The target is a DUF2007 domain-containing protein from a Gammaproteobacteria bacterium: MFSRIAYSTDIAEFVLMTALLRDHGIEVLDMMRAGHVSIAGVDHGFYVQVPESQMIKARRWLTDSEFSHCVITEKTG

The starting binder is a nanobody, numbered sequentially rather than by an antibody scheme: QVQLQESGGGLVQSGGSLRLSCAASRNILSIYLVGWYRQAPGNQRELVASIIRSGLTAYVDSVKGRFTISRDIAENTVYLQMNSLNPEDTAVYYCKGYQFTEDSTPKYWGKGTQVTVSS

A model of the two together, with the target as the first chain:
């Protein structure tokens, strides 16, 4: 089960967060399998998604990085 | 506010190397994130590599092991070293800077530099 732990409207920011987490052994759902926010057929942003078992560790790494502003605590469907 | 200028493009044979430069008009440590993007004819502009102010880097899969993003803080310049080039790397390459503020993330593009890889 994957949960959303961070969000960005910028692909460069998203890829950097993904790289940080993967460098620390955290599984991150790749962009082709991740849901996109779409409004009228336009992609809106990128969710960083990790297994529930790794959520706390993953959030900690992002909060302790320059990406703390990207961290979210809410689940979305 | 922030102005970016790319240079270093050109014509190179397959298997060759080029180093692109992205010169910033202000201290690059005041820029949150710098990304290199590329656009081939008929395609959308796509991310290639990026570097955040703290020094963390990331690459898309198609360039990992061949391209290296780096910076020279004293020269206010971000570099993209491109090795083992192939014709699929032919594109206009752009650098993009992000300025983080309390309520926005202003973004700035350079004009682009052409890279052409011949077989």
């Amino acid at each position: 089960m994957f949960s959303r732990i961070a969000y960005s409207t910028d692909i460069a920011e998203f890829v950097l967060m993904t790289a940080l987490l993967r460098d620390h052994g955290i599984e991150v759902l790749d962009m082709m399998r991740a849901g996109h926010v779409s409004i009228a057929g336009v992609d809106h942003g990128f969710y960083v998604q990790v297994p529930e078992s790794q959520m706390i560790k993953a959030r900690r790494w992002l909060t302790d990085s320059e990406f703390s502003h990207c961290v979210i605590t809410e689940k979305t469907g | 506010q922030v102005q970016l200028q790319e240079s270093g493009g050109g014509l190179v044979q397959s298997g060759g190397s080029l180093r692109l430069s992205c010169a910033a008009s202000r201290n690059i440590l005041s820029i949150y994130l710098v990304g290199w993007y590329r656009q081939a004819p008929g395609n959308q502009r796509e991310l290639v590599a990026s570097i955040i102010r703290s020094g963390l880097t990331a690459y898309v899969d198609s360039v990992k092991g061949r391209f290296t993003i780096s910076r020279d803080i004293a020269e206010n310049t971000v570099y993209l070293q491109m090795n083992s080039l192939n014709p699929e790397d032919t594109a206009v390459y752009y650098c993009k800077g992000y300025q983080f503020t309390e309520d926005s993330t202003p973004k700035y593009w350079g004009k682009g530099t052409q890279v052409t890889v011949s077989s």

The target's site combines helical residues (Ile11, Ala12, Glu13, Val15, Leu16, Ala19, Leu20 and His69) with loop residues (Asp10, Glu66 and Phe67), mixing hydrophobic and acidic side chains. All structures and effects here come from a structural model and, though likely, are untested predictions. Each variant mutates the template, the best binder so far, and is compared with it.

Problem: What happens with methionine in place of Leu33 (CDR1), histidine in place of Arg53 and valine in place of Ala58 (both CDR2), and tyrosine in place of Phe100 (CDR3)?

Solution: The combination is predicted to be very harmful. In the template, Leu33 and Ala58 lie against target Leu16, Arg53 forms a salt bridge with target Glu66, and Phe100 meets target His69. The variant has no reliable placement, and no single mutation can be blamed.

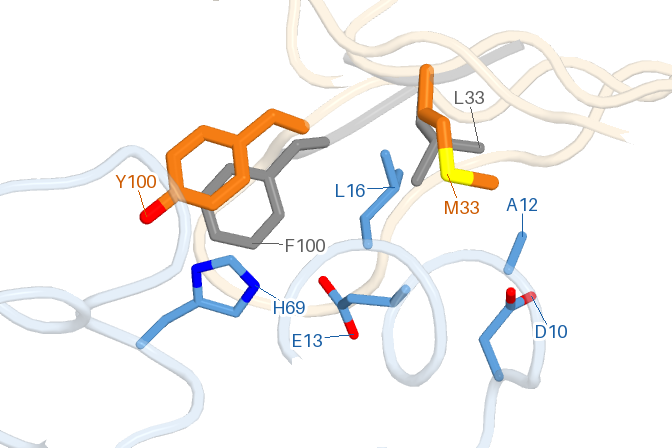
Methionine at 33 and tyrosine at 100 are overlaid near target Ala12, Leu16 and His69, with old side chains gray, new ones orange and target residues blue. Dashes in these pictures mark polar contacts in a single prediction; a bond that most other predictions lack is treated as absent in the text.

Problem: How does isoleucine in place of Ser50, in CDR2, fare?

Solution: It is predicted to be severely harmful. Serine rests against target Leu16, but with isoleucine the model cannot settle on a complex. Despite the hydrophobic neighbor, there may be no room for a larger, branched side chain.

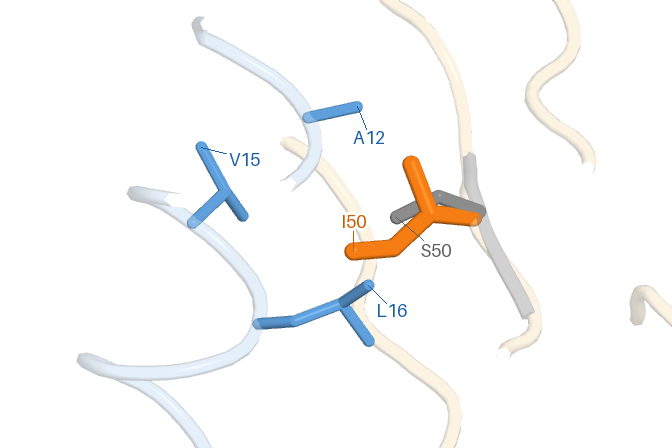
Isoleucine in place of Ser50 is overlaid near target Ala12, Val15 and Leu16.

Problem: What does histidine in place of Tyr98, in CDR3, do?

Solution: This mutation is predicted to be helpful and enters the template. Tyrosine hydrogen-bonds to target Asp10 and touches Ala12, whereas histidine bonds to both Asp10 and Glu13. Its compact, polar ring probably suits this acidic patch, outweighing the loss of binder Arg53's salt bridge.

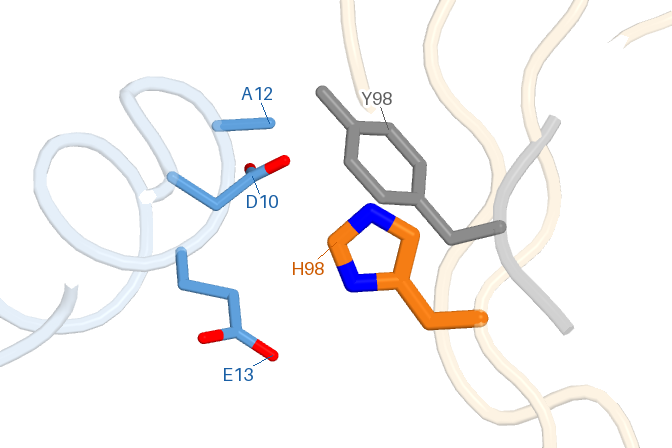
Histidine in place of Tyr98 appears with target Asp10, Ala12 and Glu13.

Problem: What follows from leucine in place of Ile52, isoleucine in place of Leu56 and tyrosine in place of Ala58, all in CDR2, plus glutamine in place of His98?

Solution: The predicted effect is very harmful. The binder shifts: position 52 leaves target Glu66 and Phe67, position 56 leaves Ala19 and Leu20, and position 98 trades Asp10 and Glu13 for the backbone of Asp64. The bulky tyrosine reaches target Glu13 and Phe67 and may force the move, but its role is not isolated.

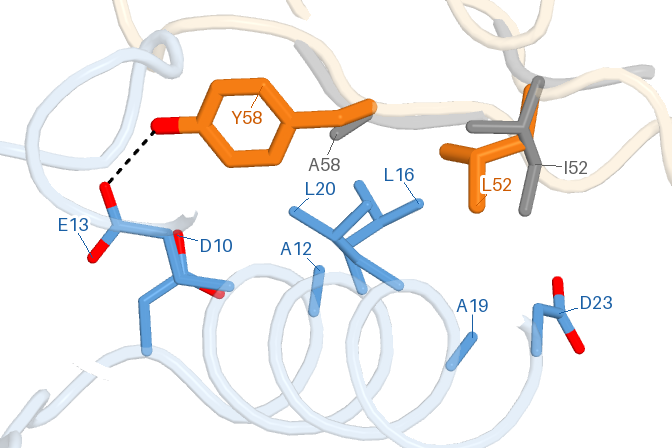
Tyrosine at 58 and leucine at 52 appear near target Glu13 and Leu16, with the old binder overlaid.

Problem: How does serine in place of Ile52 compare?

Solution: Serine is predicted to be helpful, and the template adopts it. Isoleucine touches target Leu16, Glu66 and Phe67, while serine keeps only Leu16. The binder's Tyr32 and Leu56 now reach Phe67, suggesting that a smaller residue lets its neighbors settle in.

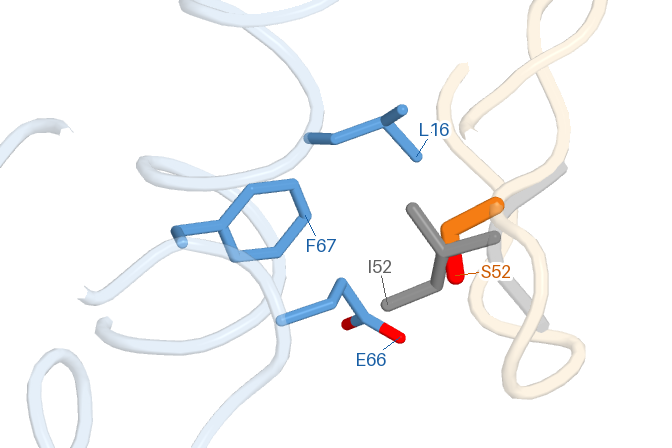
Serine in place of Ile52 appears with target Leu16, Glu66 and Phe67.

Problem: Does isoleucine in place of Thr105, in CDR3, matter?

Solution: It is predicted to be harmless but brings no gain, so the template stands. Threonine has no lasting contact, and isoleucine only grazes target His69.

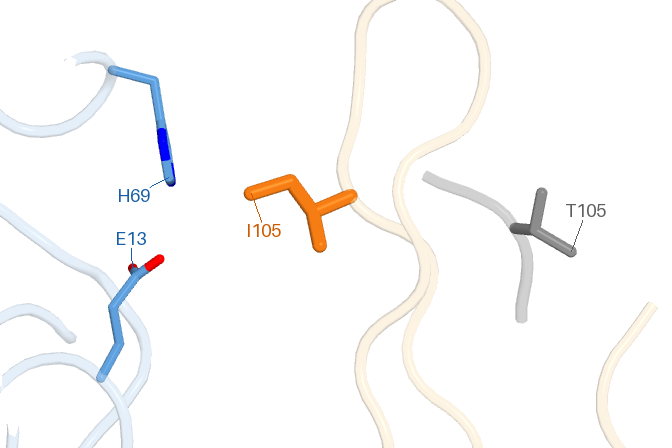
Isoleucine in place of Thr105 appears near target Glu13 and His69, with the old binder overlaid.

Problem: What results from serine in place of Ile28 (CDR1), isoleucine in place of Leu56, glutamate in place of Gln99 (CDR3) and isoleucine in place of Thr105?

Solution: Together they are predicted to be helpful, and all four join the template. Position 56 exchanges target Phe67 for Ala19 while keeping Leu16 and Leu20, and Ile105 now rests on target His69. Positions 28 and 99 make no regular contact before or after. Better hydrophobic packing is a plausible cause, but the credit cannot be divided.

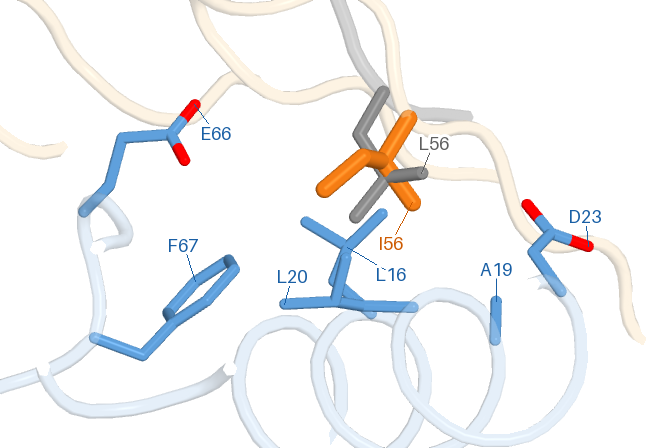
Isoleucine in place of Leu56 appears with target Leu16, Ala19, Leu20 and Phe67.

Problem: What is the effect of tyrosine in place of Ser50?

Solution: The prediction is strongly harmful. Serine now fits against target Ala12 and Leu16, and tyrosine leaves no dependable binding arrangement. As with isoleucine, crowding is the likely cause.

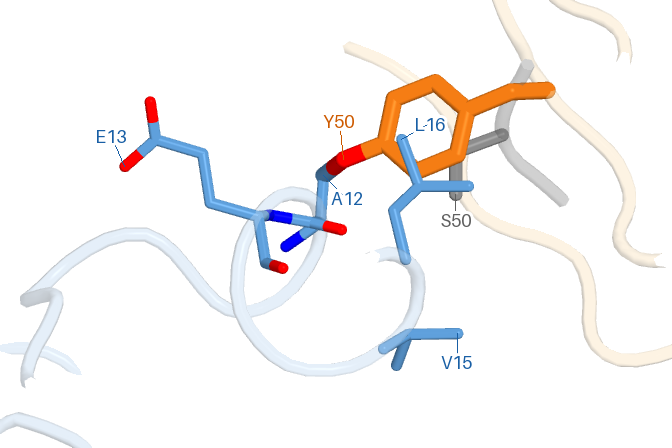
Tyrosine in place of Ser50 appears with target Ala12, Glu13, Val15 and Leu16.

Problem: How does tyrosine in place of Arg53 fare?

Solution: The swap is predicted to be harmless, with no advantage, and is not kept. Both residues make a backbone hydrogen bond with target Glu66, which presumably explains why the side chain matters little.

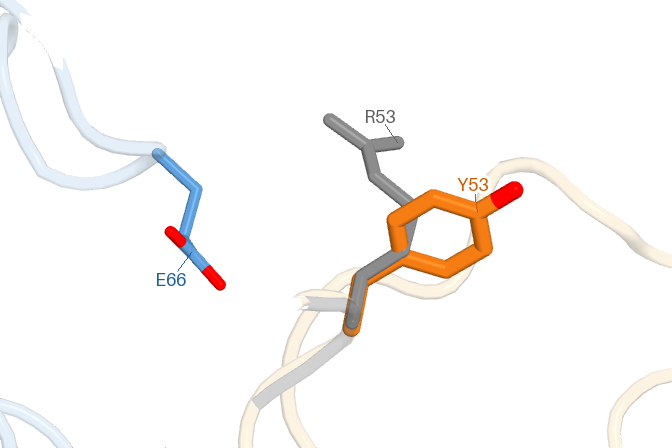
Tyrosine in place of Arg53 appears with target Glu66.

Problem: What about threonine in place of Tyr32 (CDR1), with valine in place of Ile51, phenylalanine in place of Ser52 and serine in place of Ala58 (all CDR2)?

Solution: This set is predicted to be very harmful. In the template, Tyr32 hydrogen-bonds to target Glu13 and His69, Ser52 now bonds to target Glu66, and Ala58 and, faintly, Ile51 meet target Leu16. The variant yields no trustworthy complex. Lost hydrogen bonds or added bulk at 52 could each contribute.

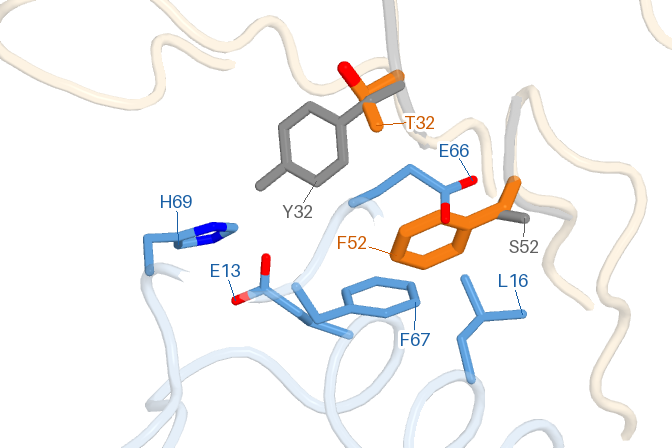
Phenylalanine at 52 and threonine at 32 are overlaid near target Glu13, Glu66, Phe67 and His69.

Problem: What does asparagine in place of Tyr32 do?

Solution: Asparagine is predicted to be harmful. Besides its two hydrogen bonds, tyrosine lies against target Glu66, Phe67 and His69. Asparagine holds none of these contacts, probably because it is too short.

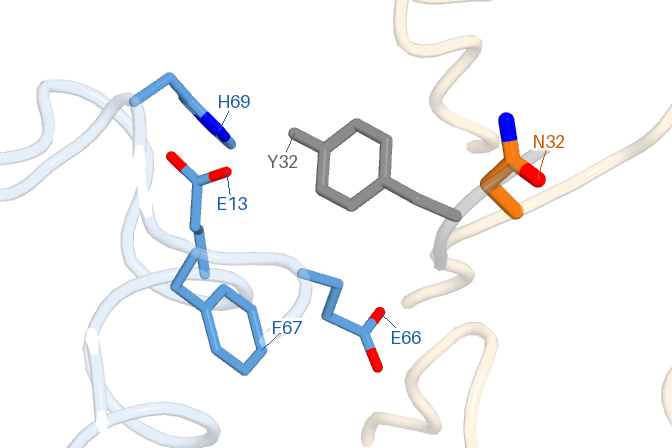
Asparagine in place of Tyr32 appears with target Glu13, Glu66, Phe67 and His69.

Problem: How does valine in place of Ile105 compare?

Solution: The model predicts a harmful effect. Valine, one carbon smaller, loses isoleucine's contact with target His69. Reach seems to matter in this template, although isoleucine offered no gain over threonine in an earlier one.

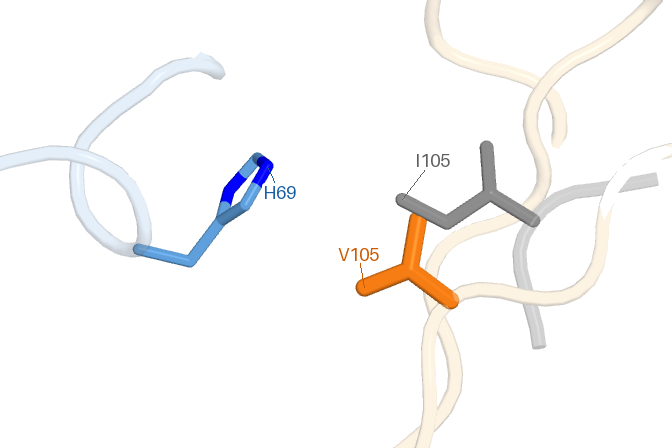
Valine in place of Ile105 appears with target His69.

Problem: What comes of leucine in place of Tyr32, asparagine in place of Leu33, serine in place of Thr57 (CDR2) and glycine in place of Ala58?

Solution: These are predicted to be very harmful together. Positions 32 and 33 lose their hold on the target, position 58 only brushes target Val15, Leu16 and Ala19, and position 57 stays marginal. The salt bridge from binder Lys96 to target Asp10 also disappears. The CDR1 losses are plausible culprits, though not tested separately here.

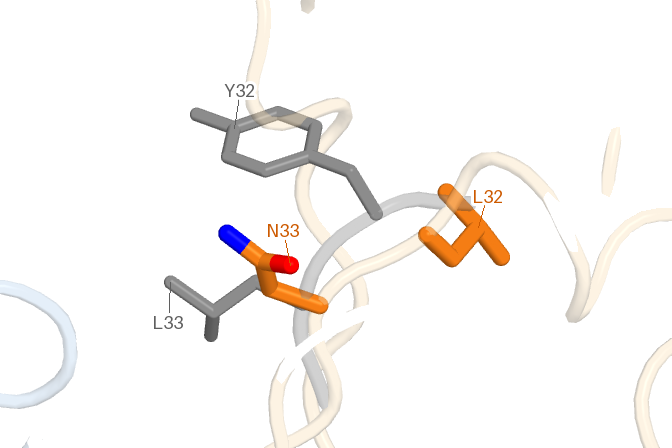
Leucine at 32 and asparagine at 33 appear with the old binder overlaid.

Problem: What changes with valine in place of Thr57?

Solution: Valine is predicted to be harmless but no better, so threonine stays. These similarly shaped residues both merely skim target Leu16 and Ala19.

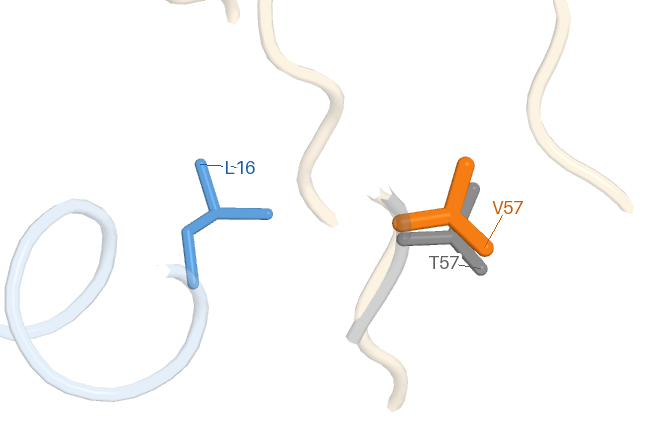
Valine in place of Thr57 appears with target Leu16.

Problem: How does lysine in place of Tyr32 fare?

Solution: It is predicted to be very harmful. Lysine loses tyrosine's hydrogen bonds and only grazes target His69, while the binder's Phe100 and Ile105 lose that residue too. Even near two glutamates, a positive charge apparently cannot replace the hydroxyl-bearing ring.

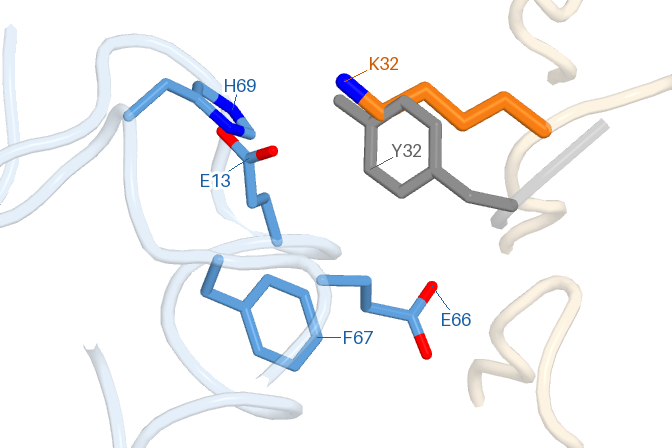
Lysine in place of Tyr32 appears with target Glu13, Glu66, Phe67 and His69.

Problem: What happens with arginine in place of Tyr32, glutamine in place of Leu33, lysine in place of Arg53 and aspartate in place of Ala58?

Solution: A severely harmful result is predicted, with no credible placement on the target. The variant removes the tyrosine and puts polar groups where Leu33 and Ala58 cover target Leu16. Either could hurt, but the four effects cannot be separated.

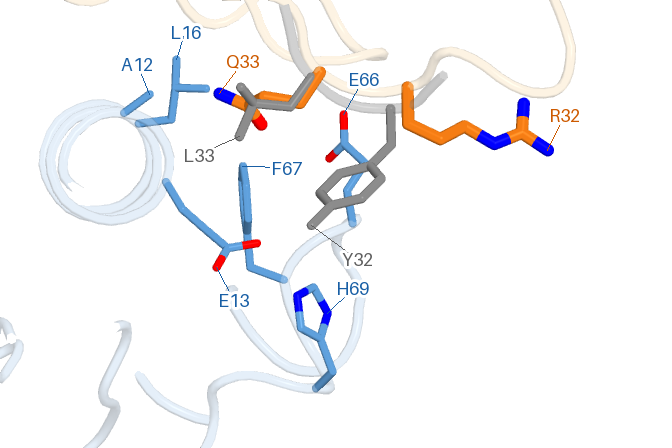
Glutamine at 33 and arginine at 32 are overlaid near target Glu13, Leu16, Phe67 and His69.

The best design carries Ser28, Ser52, Ile56, His98, Glu99 and Ile105, and is predicted to be far better than the start, with a confidently modelled interface: QVQLQESGGGLVQSGGSLRLSCAASRNSLSIYLVGWYRQAPGNQRELVASISRSGITAYVDSVKGRFTISRDIAENTVYLQMNSLNPEDTAVYYCKGHEFTEDSIPKYWGKGTQVTVSS

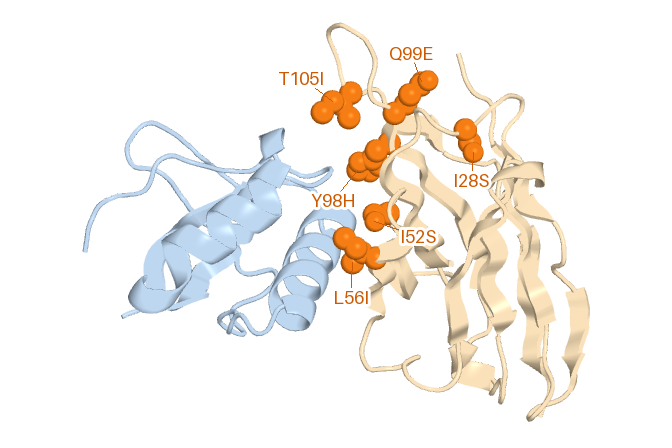
The final complex shows the target in pale blue, the binder in pale orange and the changed side chains as orange spheres.

The predictions favor a binder that keeps Tyr32 spanning target Glu13, Glu66, Phe67 and His69. They favor covering the target's hydrophobic stretch from Ile11 to Leu20 with Leu33, framework Leu47, Ile56 and Ala58, though these are not tested singly. Small serines suit positions 50 and 52, with Ser52 and Ser54 hydrogen-bonding to target Glu66. Lys96 and His98 complement target Asp10, while Phe100 and Ile105 lie against target His69. Positions 53 and 57 tolerate the single substitutions tried. The changes to avoid are bulk at 50, replacing Tyr32 and shortening Ile105.